# Designing a minibinder against the ATP synthase epsilon chain

The target is the ATP synthase epsilon chain of Mycoplasmopsis bovigenitalium: MNKLHLTISTPDGIFLEEYINSISVKTIDSGAITFLYGHGAFMGSLAIDKLTINNPGDDNYRVCVIGGGLIYTDGYELKIITNDITLKESINIDETQSRRNKILDQLKFASKKDAISLENQLRKIILKINIYNEK

The starting binder is a helical protein of 73 residues: MTIEEMLEELRKLLAAFKAKPAKETNKKIVYDILDLLTAIENFAKETGDKEKTEEFTEFLKEFIDIYFELLSQ

Predicted structure:
Amino acid sequence: MNKLHLTISTPDGIFLEEYINSISVKTIDSGAITFLYGHGAFMGSLAIDKLTINNPGDDNYRVCVIGGGLIYTDGYELKIITNDITLKESINIDETQSRRNKILDQLKFASKKDAISLENQLRKIILKINIYNEK
Amino acid sequence: MTIEEMLEELRKLLAAFKAKPAKETNKKIVYDILDLLTAIENFAKETGDKEKTEEFTEFLKEFIDIYFELLSQ
């Protein structure tokens, strides 16, 4: 009956804007949370993790890899801002594995500053591979 | 960088973000704001600092409100 109004935005524009039954994310402060209509107010930062919209078998069931971001909800609208989100169906596994190998090579010579960024990229890539391989 | 330096830098970035026209997205400022907000939240969580948690919450809401207001124009 009632649906949560989801907006996910990147600096390039709106990634997704839909009415949904549920969204599951991993927050930095409170761990994994599933939000539904009327869940209650929440705000915080998102960890690098799987982001799931609705349930398996639903027509608009979606699985994404999110590379961090911010979340705000009043229980009726839910807004996410992120630099990095990828639909499972958009994952190019060959390119993703090639990038993994390149990042591992780059880490061999990286400064401390560059290594932090590369390790975050690697964590995202490993997550993409795992999600790609999920049944 | 100290927590106080991060908060001051965040205030500066939010002011710069607010000053931009709605149709000119400054991707670097958005990226930097996201990184700082995440860092401040991690600091507040690790230290149990309620004041910094409240400051994070206020800045997060301010940024989200500005961001989606500008996006809607």

The binder's second and third helices lie across target strands bearing hydrophobic Met43, Leu70, Tyr72 and Ile81, bordered by Asp29 and a loop containing Pro11 and Asp12. All structures and binding changes here are computed, not measured. Each round mutates the template, meaning the best binder so far.

## Round 1

Lys27 to Glu, Leu37 to Thr and Ile64 to Thr replace a salt bridge to target Asp12 and packing on target Leu70 and Tyr72. The binder is expected to bind far less tightly. Glu27 puts like charges together and Thr37 no longer reaches Leu70, both plausible costs.

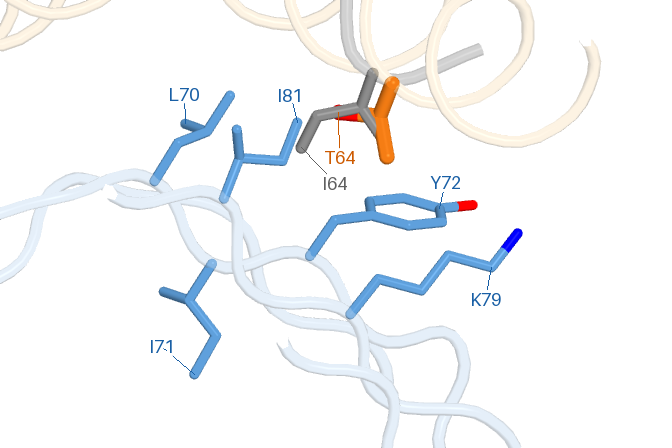
Ile64 to Thr near target Tyr72, with the old side chain gray, the new orange and the target blue. Each close-up shows one of several predicted models, with close polar atoms joined by dashes; the text counts only contacts that most of the models share.

## Round 2

Thr57 to Leu and Leu60 to Trp alter residues touching target Met43, while Phe68 to Met removes a ring lying on target Thr7, Ser9, Lys79 and Ile81. The predicted interface becomes much weaker. No reliable binding arrangement emerges, so crowding by tryptophan and loss of the ring remain guesses.

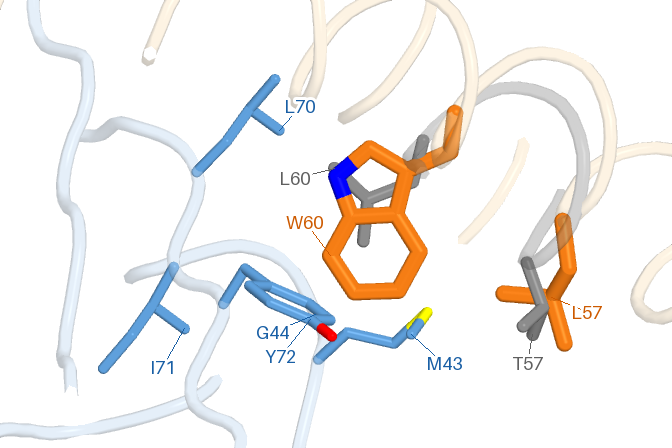
Leu60 to Trp and Thr57 to Leu, overlaid on the earlier pose near target Met43 and Leu70.

## Round 3

Glu4 to Asp and Lys50 to Glu change helix residues with no lasting target contact. This variant should bind more tightly, and it becomes the template. Neither new residue engages the target, so contacts leave the gain unexplained.

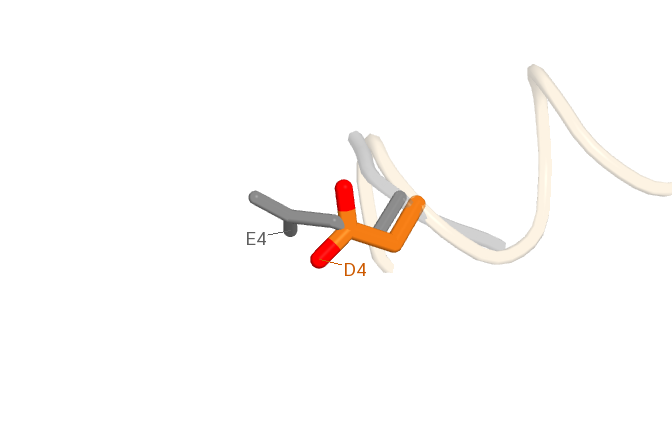
Glu4 to Asp, with no target residue nearby.

## Round 4

Leu37 to Tyr enlarges a residue resting on target Leu70; Ala44 to Leu and Phe59 to Leu lie outside the interface. Predicted binding surpasses the template's, and all three are kept. Tyr37 spans target Ser45, Gly69 and Leu70 and hydrogen-bonds to the Gly69 backbone. Glycine leaves room for a ring, so wider coverage may help, although this mutation is not tested alone.

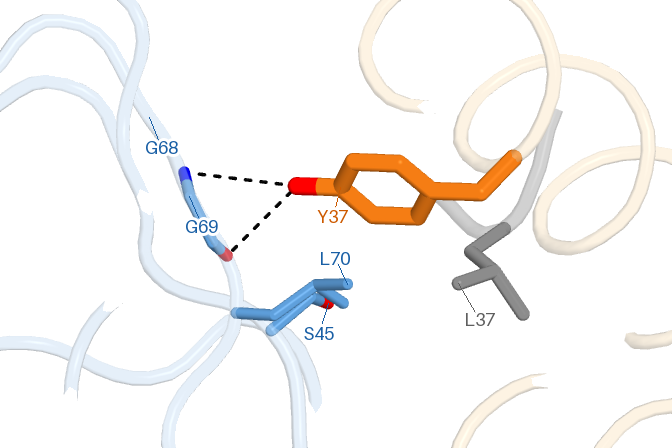
Leu37 to Tyr beside target Ser45, Gly69 and Leu70.

## Round 5

Val30 to Thr, Glu41 to Asp and Tyr67 to Ser affect packing on target Pro11 and hydrogen bonds to target Ser45 and Ser9, respectively. In silico, this looks like a major downgrade. The binder cannot be placed with confidence, perhaps because serine retains a hydroxyl but lacks tyrosine's reach and packing surface.

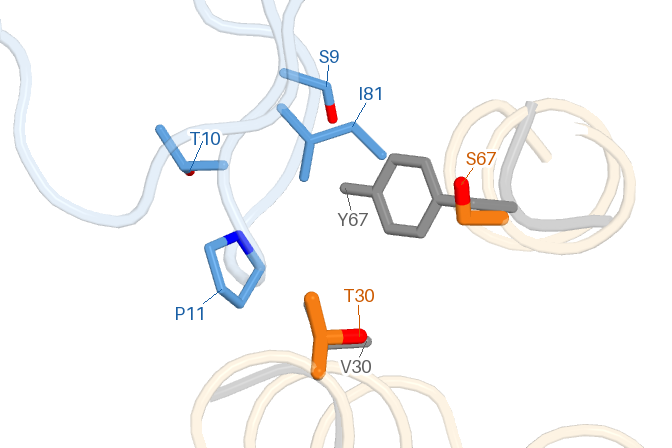
Tyr67 to Ser and Val30 to Thr, overlaid on the earlier pose near target Ser9 and Pro11.

## Round 6

Ala15 to Lys lies off the interface, Tyr31 to Phe against target Pro11 and Asn83, and Phe63 to Tyr against target Leu70 and Ile81. The predicted effect on affinity is strongly detrimental. Both rings keep their partners, so contacts explain little, though burying Tyr63's hydroxyl among hydrophobic residues could be costly.

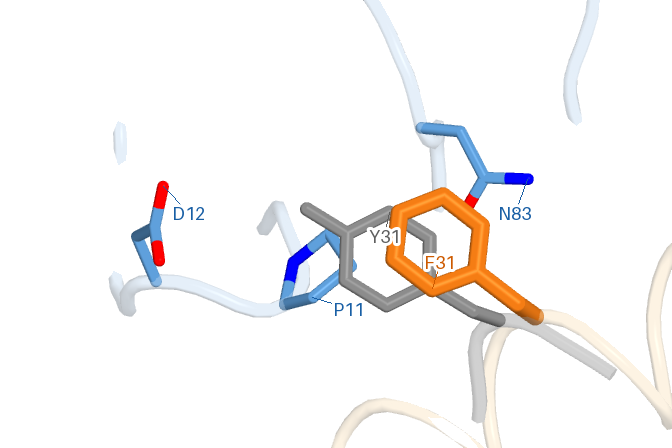
Tyr31 to Phe beside target Pro11 and Asn83.

## Round 7

Ala22 to Thr in a loop, Asp32 to Ala in helix 2 and Ser72 to Ala in helix 3 change residues without steady target contacts. Tighter binding is expected, and this becomes the template. The binder shifts, and its Asn26 now hydrogen-bonds to the backbone of target Thr10 and Pro11, while its Lys27 salt bridge and Tyr37 hydrogen bond disappear. The benefit seems indirect, possibly involving alanine's preference for helices.

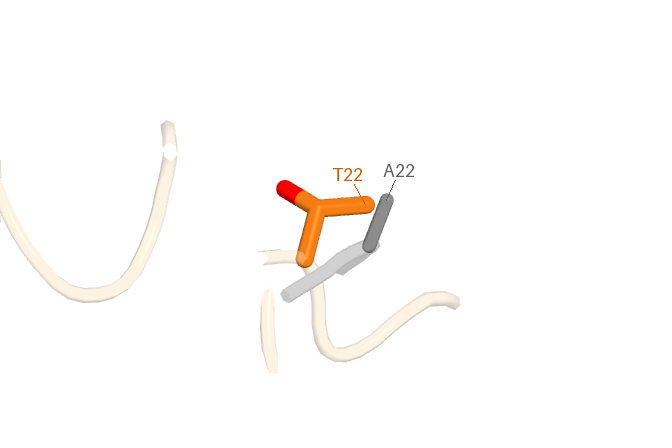
Ala22 to Thr, with the old binder overlaid on the new pose and no target residue nearby.

## Round 8

Lys23 to Gln changes a residue grazing target Pro11. Tyr37 to Ile and Phe68 to Asn remove rings covering the target's Met43 and Ile81 patches, respectively. The modelled interface weakens greatly. Ile37 touches only target Leu70 and Asn68 only target Lys79, losses that probably outweigh Gln23's new hydrogen bond to the target backbone.

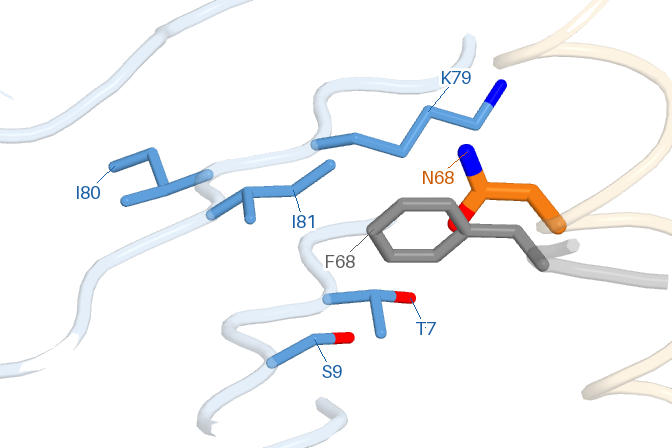
Phe68 to Asn near target Thr7, Lys79 and Ile81.

## Round 9

Thr57 to Phe and Leu71 to Ile alter residues brushing target Met43 and packing on target Ile14. The variant should bind about as well as the template, which stays. Phe57 finds no steady partner, and Ile71 preserves the hydrophobic contact.

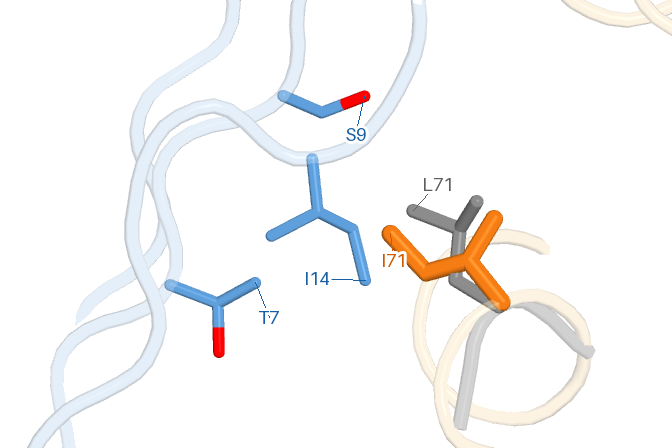
Leu71 to Ile beside target Ile14.

## Round 10

Val30 to His, Leu34 to Asp and Phe68 to Ile replace residues that all pack on target Ile81. Predicted binding trails the template's. His30 gains hydrogen bonds to target Ser9, Thr10 and Asn83, but Asp34 disengages and Ile68 loses Ile81. The polar gains apparently cannot repay the lost packing.

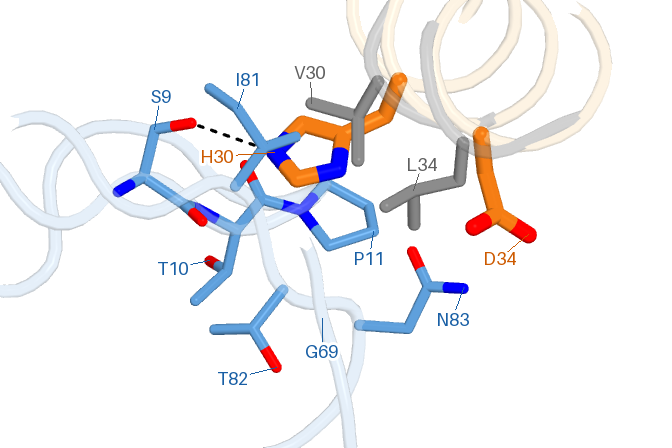
Val30 to His and Leu34 to Asp around target Pro11, Ile81 and Asn83.

## Round 11

Glu41 to Gln and Tyr67 to His change the hydrogen-bond partners of target Ser45 and Ser9; Phe68 to Tyr adds a hydroxyl to the ring on target Ile81. Computationally, this is a steep downgrade. Gln41 loses contact, while His67 and Tyr68 move to target Ile14 and His5, suggesting that aromatic character alone cannot hold helix 3 in place.

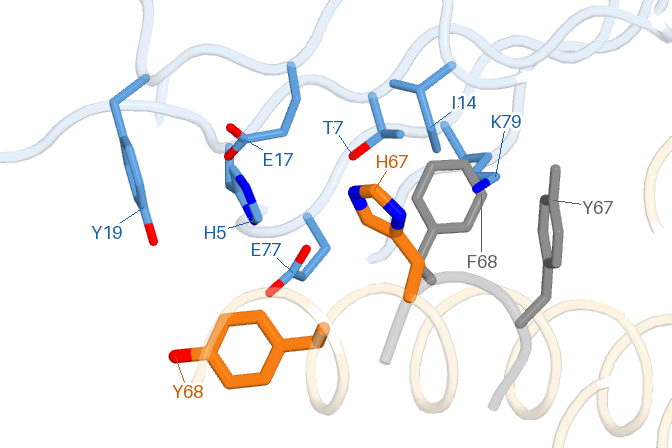
Phe68 to Tyr and Tyr67 to His near target His5 and Ile14, with the old binder overlaid on the new pose.

## Round 12

Asn26 to Ile and Val30 to Ile change residues holding the target's Pro11 loop, and Glu41 to Arg reverses a charge near target Asp29. The expected effect on affinity is severely detrimental. Arg41 forms a salt bridge with Asp29, but Ile26 cannot make asparagine's hydrogen bonds, which may matter more.

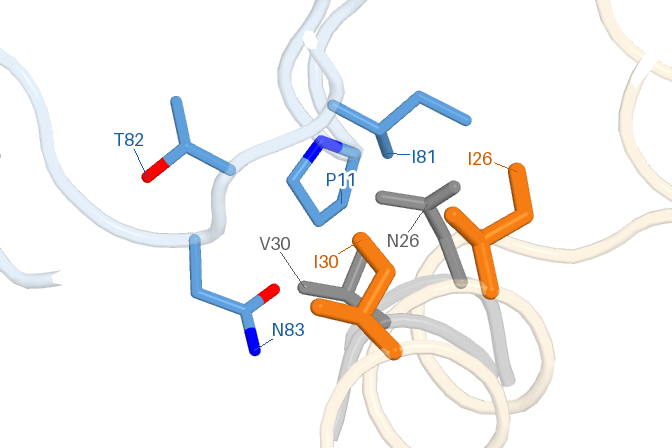
Val30 to Ile and Asn26 to Ile near target Pro11, with the old binder overlaid on the new pose.

## Round 13

Asn26 to Gln lengthens the residue bonded to the target loop. Leu34 to Asn alters packing on target Gly69 and Ile81, and Asp65 to Tyr replaces a hydrogen bond to target Tyr72 and a salt bridge to target Lys79. Much looser binding is expected. Gln26 only skims the loop and Tyr65 disengages, which Asn34's new bond to the target Leu70 backbone seemingly cannot offset.

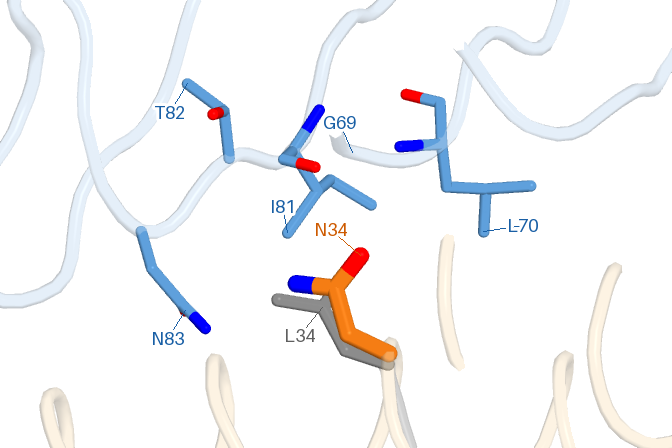
Leu34 to Asn near target Leu70 and Ile81.

## Round 14

Ile33 to Val trims a contact with target Ile81, Leu36 to Ala lies off the interface, and Glu41 to Asn changes target Ser45's partner. The predicted interface is about equally strong, so the template stays. Val33 still reaches Ile81. Asn41 loses the hydrogen bond but also the repulsion from target Asp29, perhaps an even trade.

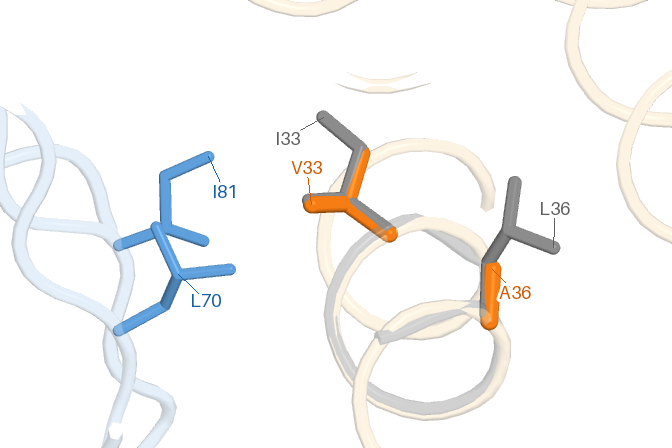
Ile33 to Val and Leu36 to Ala near target Leu70 and Ile81.

## Round 15

Tyr31 to Phe sits on target Pro11 and Asn83, while Thr57 to Ile and Leu60 to Phe adjoin target Met43. The variant should roughly match the template and is not adopted. Phe31 keeps its contacts, Ile57 packs on Met43 and Phe60 adds target Leu70, but losses at binder Glu41 and Ile64 may cancel any gain.

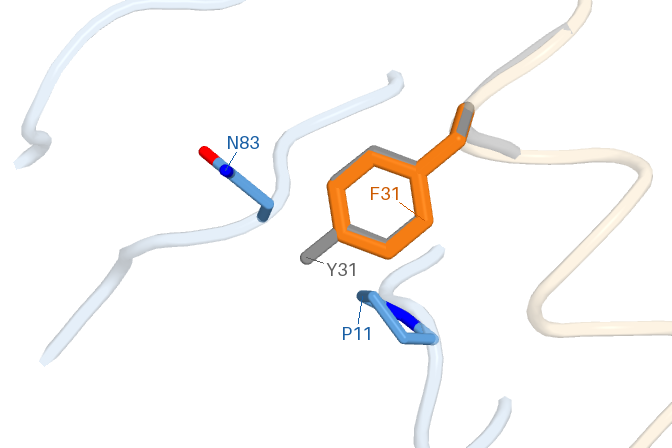
Tyr31 to Phe against target Pro11 and Asn83.

## Round 16

Leu34 to Asp and Phe68 to Met change residues on target Ile81, and Lys61 to Phe changes one on target Met43 and Tyr72. Predicted binding falls far behind the template's. Phe61 keeps its partners, but Met68 loses target Ser9 and Asp34 merely brushes target Asn83. A carboxylate probably suits this hydrophobic patch poorly.

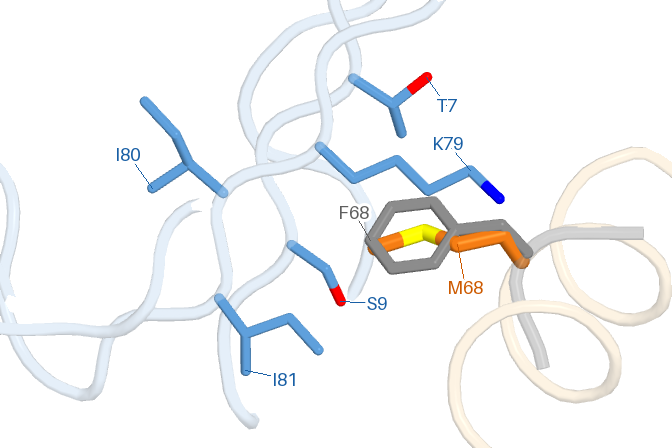
Phe68 to Met near target Ser9, Lys79 and Ile81.

## Round 17

Tyr31 to Arg, Glu41 to Asp and Leu60 to Ile alter contacts with target Pro11, Ser45 and Met43, respectively. In silico this looks like a wash, and the template stands. Arg31 disengages, Asp41 loses the hydrogen bond and Ile60 only grazes Met43, suggesting that the original contacts contribute little.

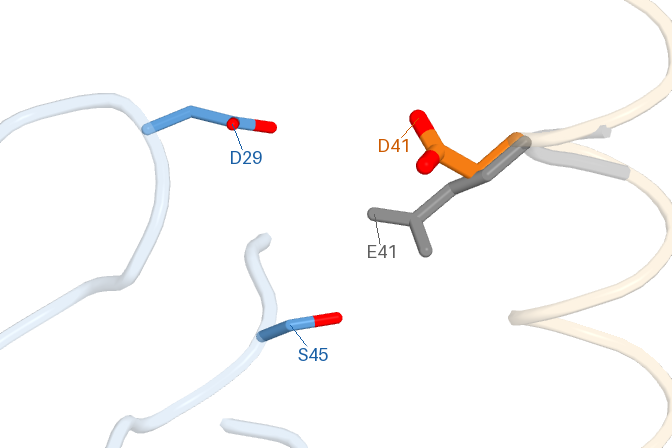
Glu41 to Asp near target Asp29 and Ser45.

## Round 18

Ala15 to Glu and Lys20 to Gly lie off the interface, and Tyr31 to Phe again faces target Pro11 and Asn83. No appreciable effect on affinity is expected, so the template remains. Phe31 retains both partners, and its repeated tolerance points to Lys15 or Tyr63 as the problem in round 6.

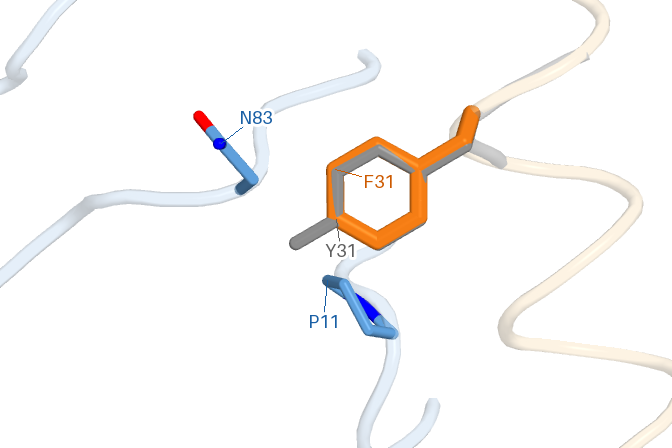
Tyr31 to Phe near target Pro11 and Asn83.

## Round 19

Tyr31 to Glu replaces the ring on target Pro11, while Lys61 to Glu and Ile64 to Val alter residues packed on target Tyr72. The binder is expected to bind about as tightly, leaving the template unchanged. Glu31 only skims target Asn83, but Glu61 and Val64 keep their partners. Position 61 probably packs through its carbon chain, whatever its charge.

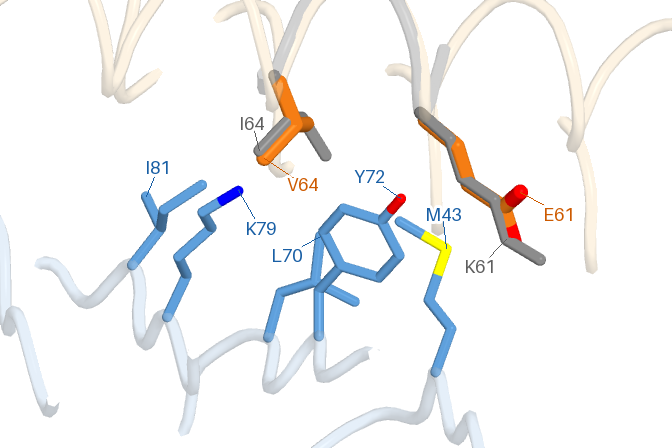
Ile64 to Val and Lys61 to Glu near target Met43, Tyr72 and Ile81.

## What this target wants

The best design is the round 7 template, which combines the mutations of rounds 3, 4 and 7 and is predicted to bind far better than the starting binder: MTIDEMLEELRKLLAAFKAKPTKETNKKIVYAILDLYTAIENFLKETGDEEKTEEFTELLKEFIDIYFELLAQ

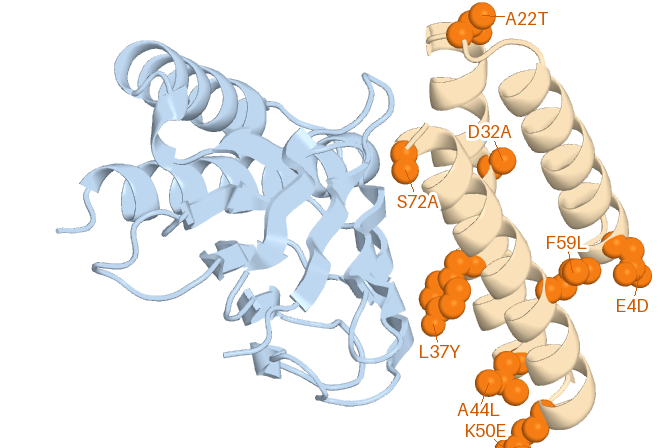
The final complex, with the target pale blue, the binder pale orange and mutated side chains as orange spheres.

Because mutations always come in groups, each position's role is inferred. The predictions favor hydrophobic coverage of target Ile81 by binder Val30, Leu34 and Phe68, with Tyr37 spread over target Met43, Gly44 and Leu70. They also favor polar groups of the right reach: binder Asn26 to the backbone of target Thr10 and Pro11, Tyr67 to target Ser9, and Asp65 to target Tyr72 and Lys79.

Binder positions 31, 57 and 61 appear permissive, and 41 accepts Asn or Asp. Positions 33, 64 and 71 tolerate similar aliphatic residues, and 60 tolerates Phe or Ile. Changes outside the interface can also improve predicted binding.

The predictions argue against polar residues at binder position 34, replacing Tyr67 or Phe68, and giving up established packing or backbone hydrogen bonds for a new polar contact elsewhere.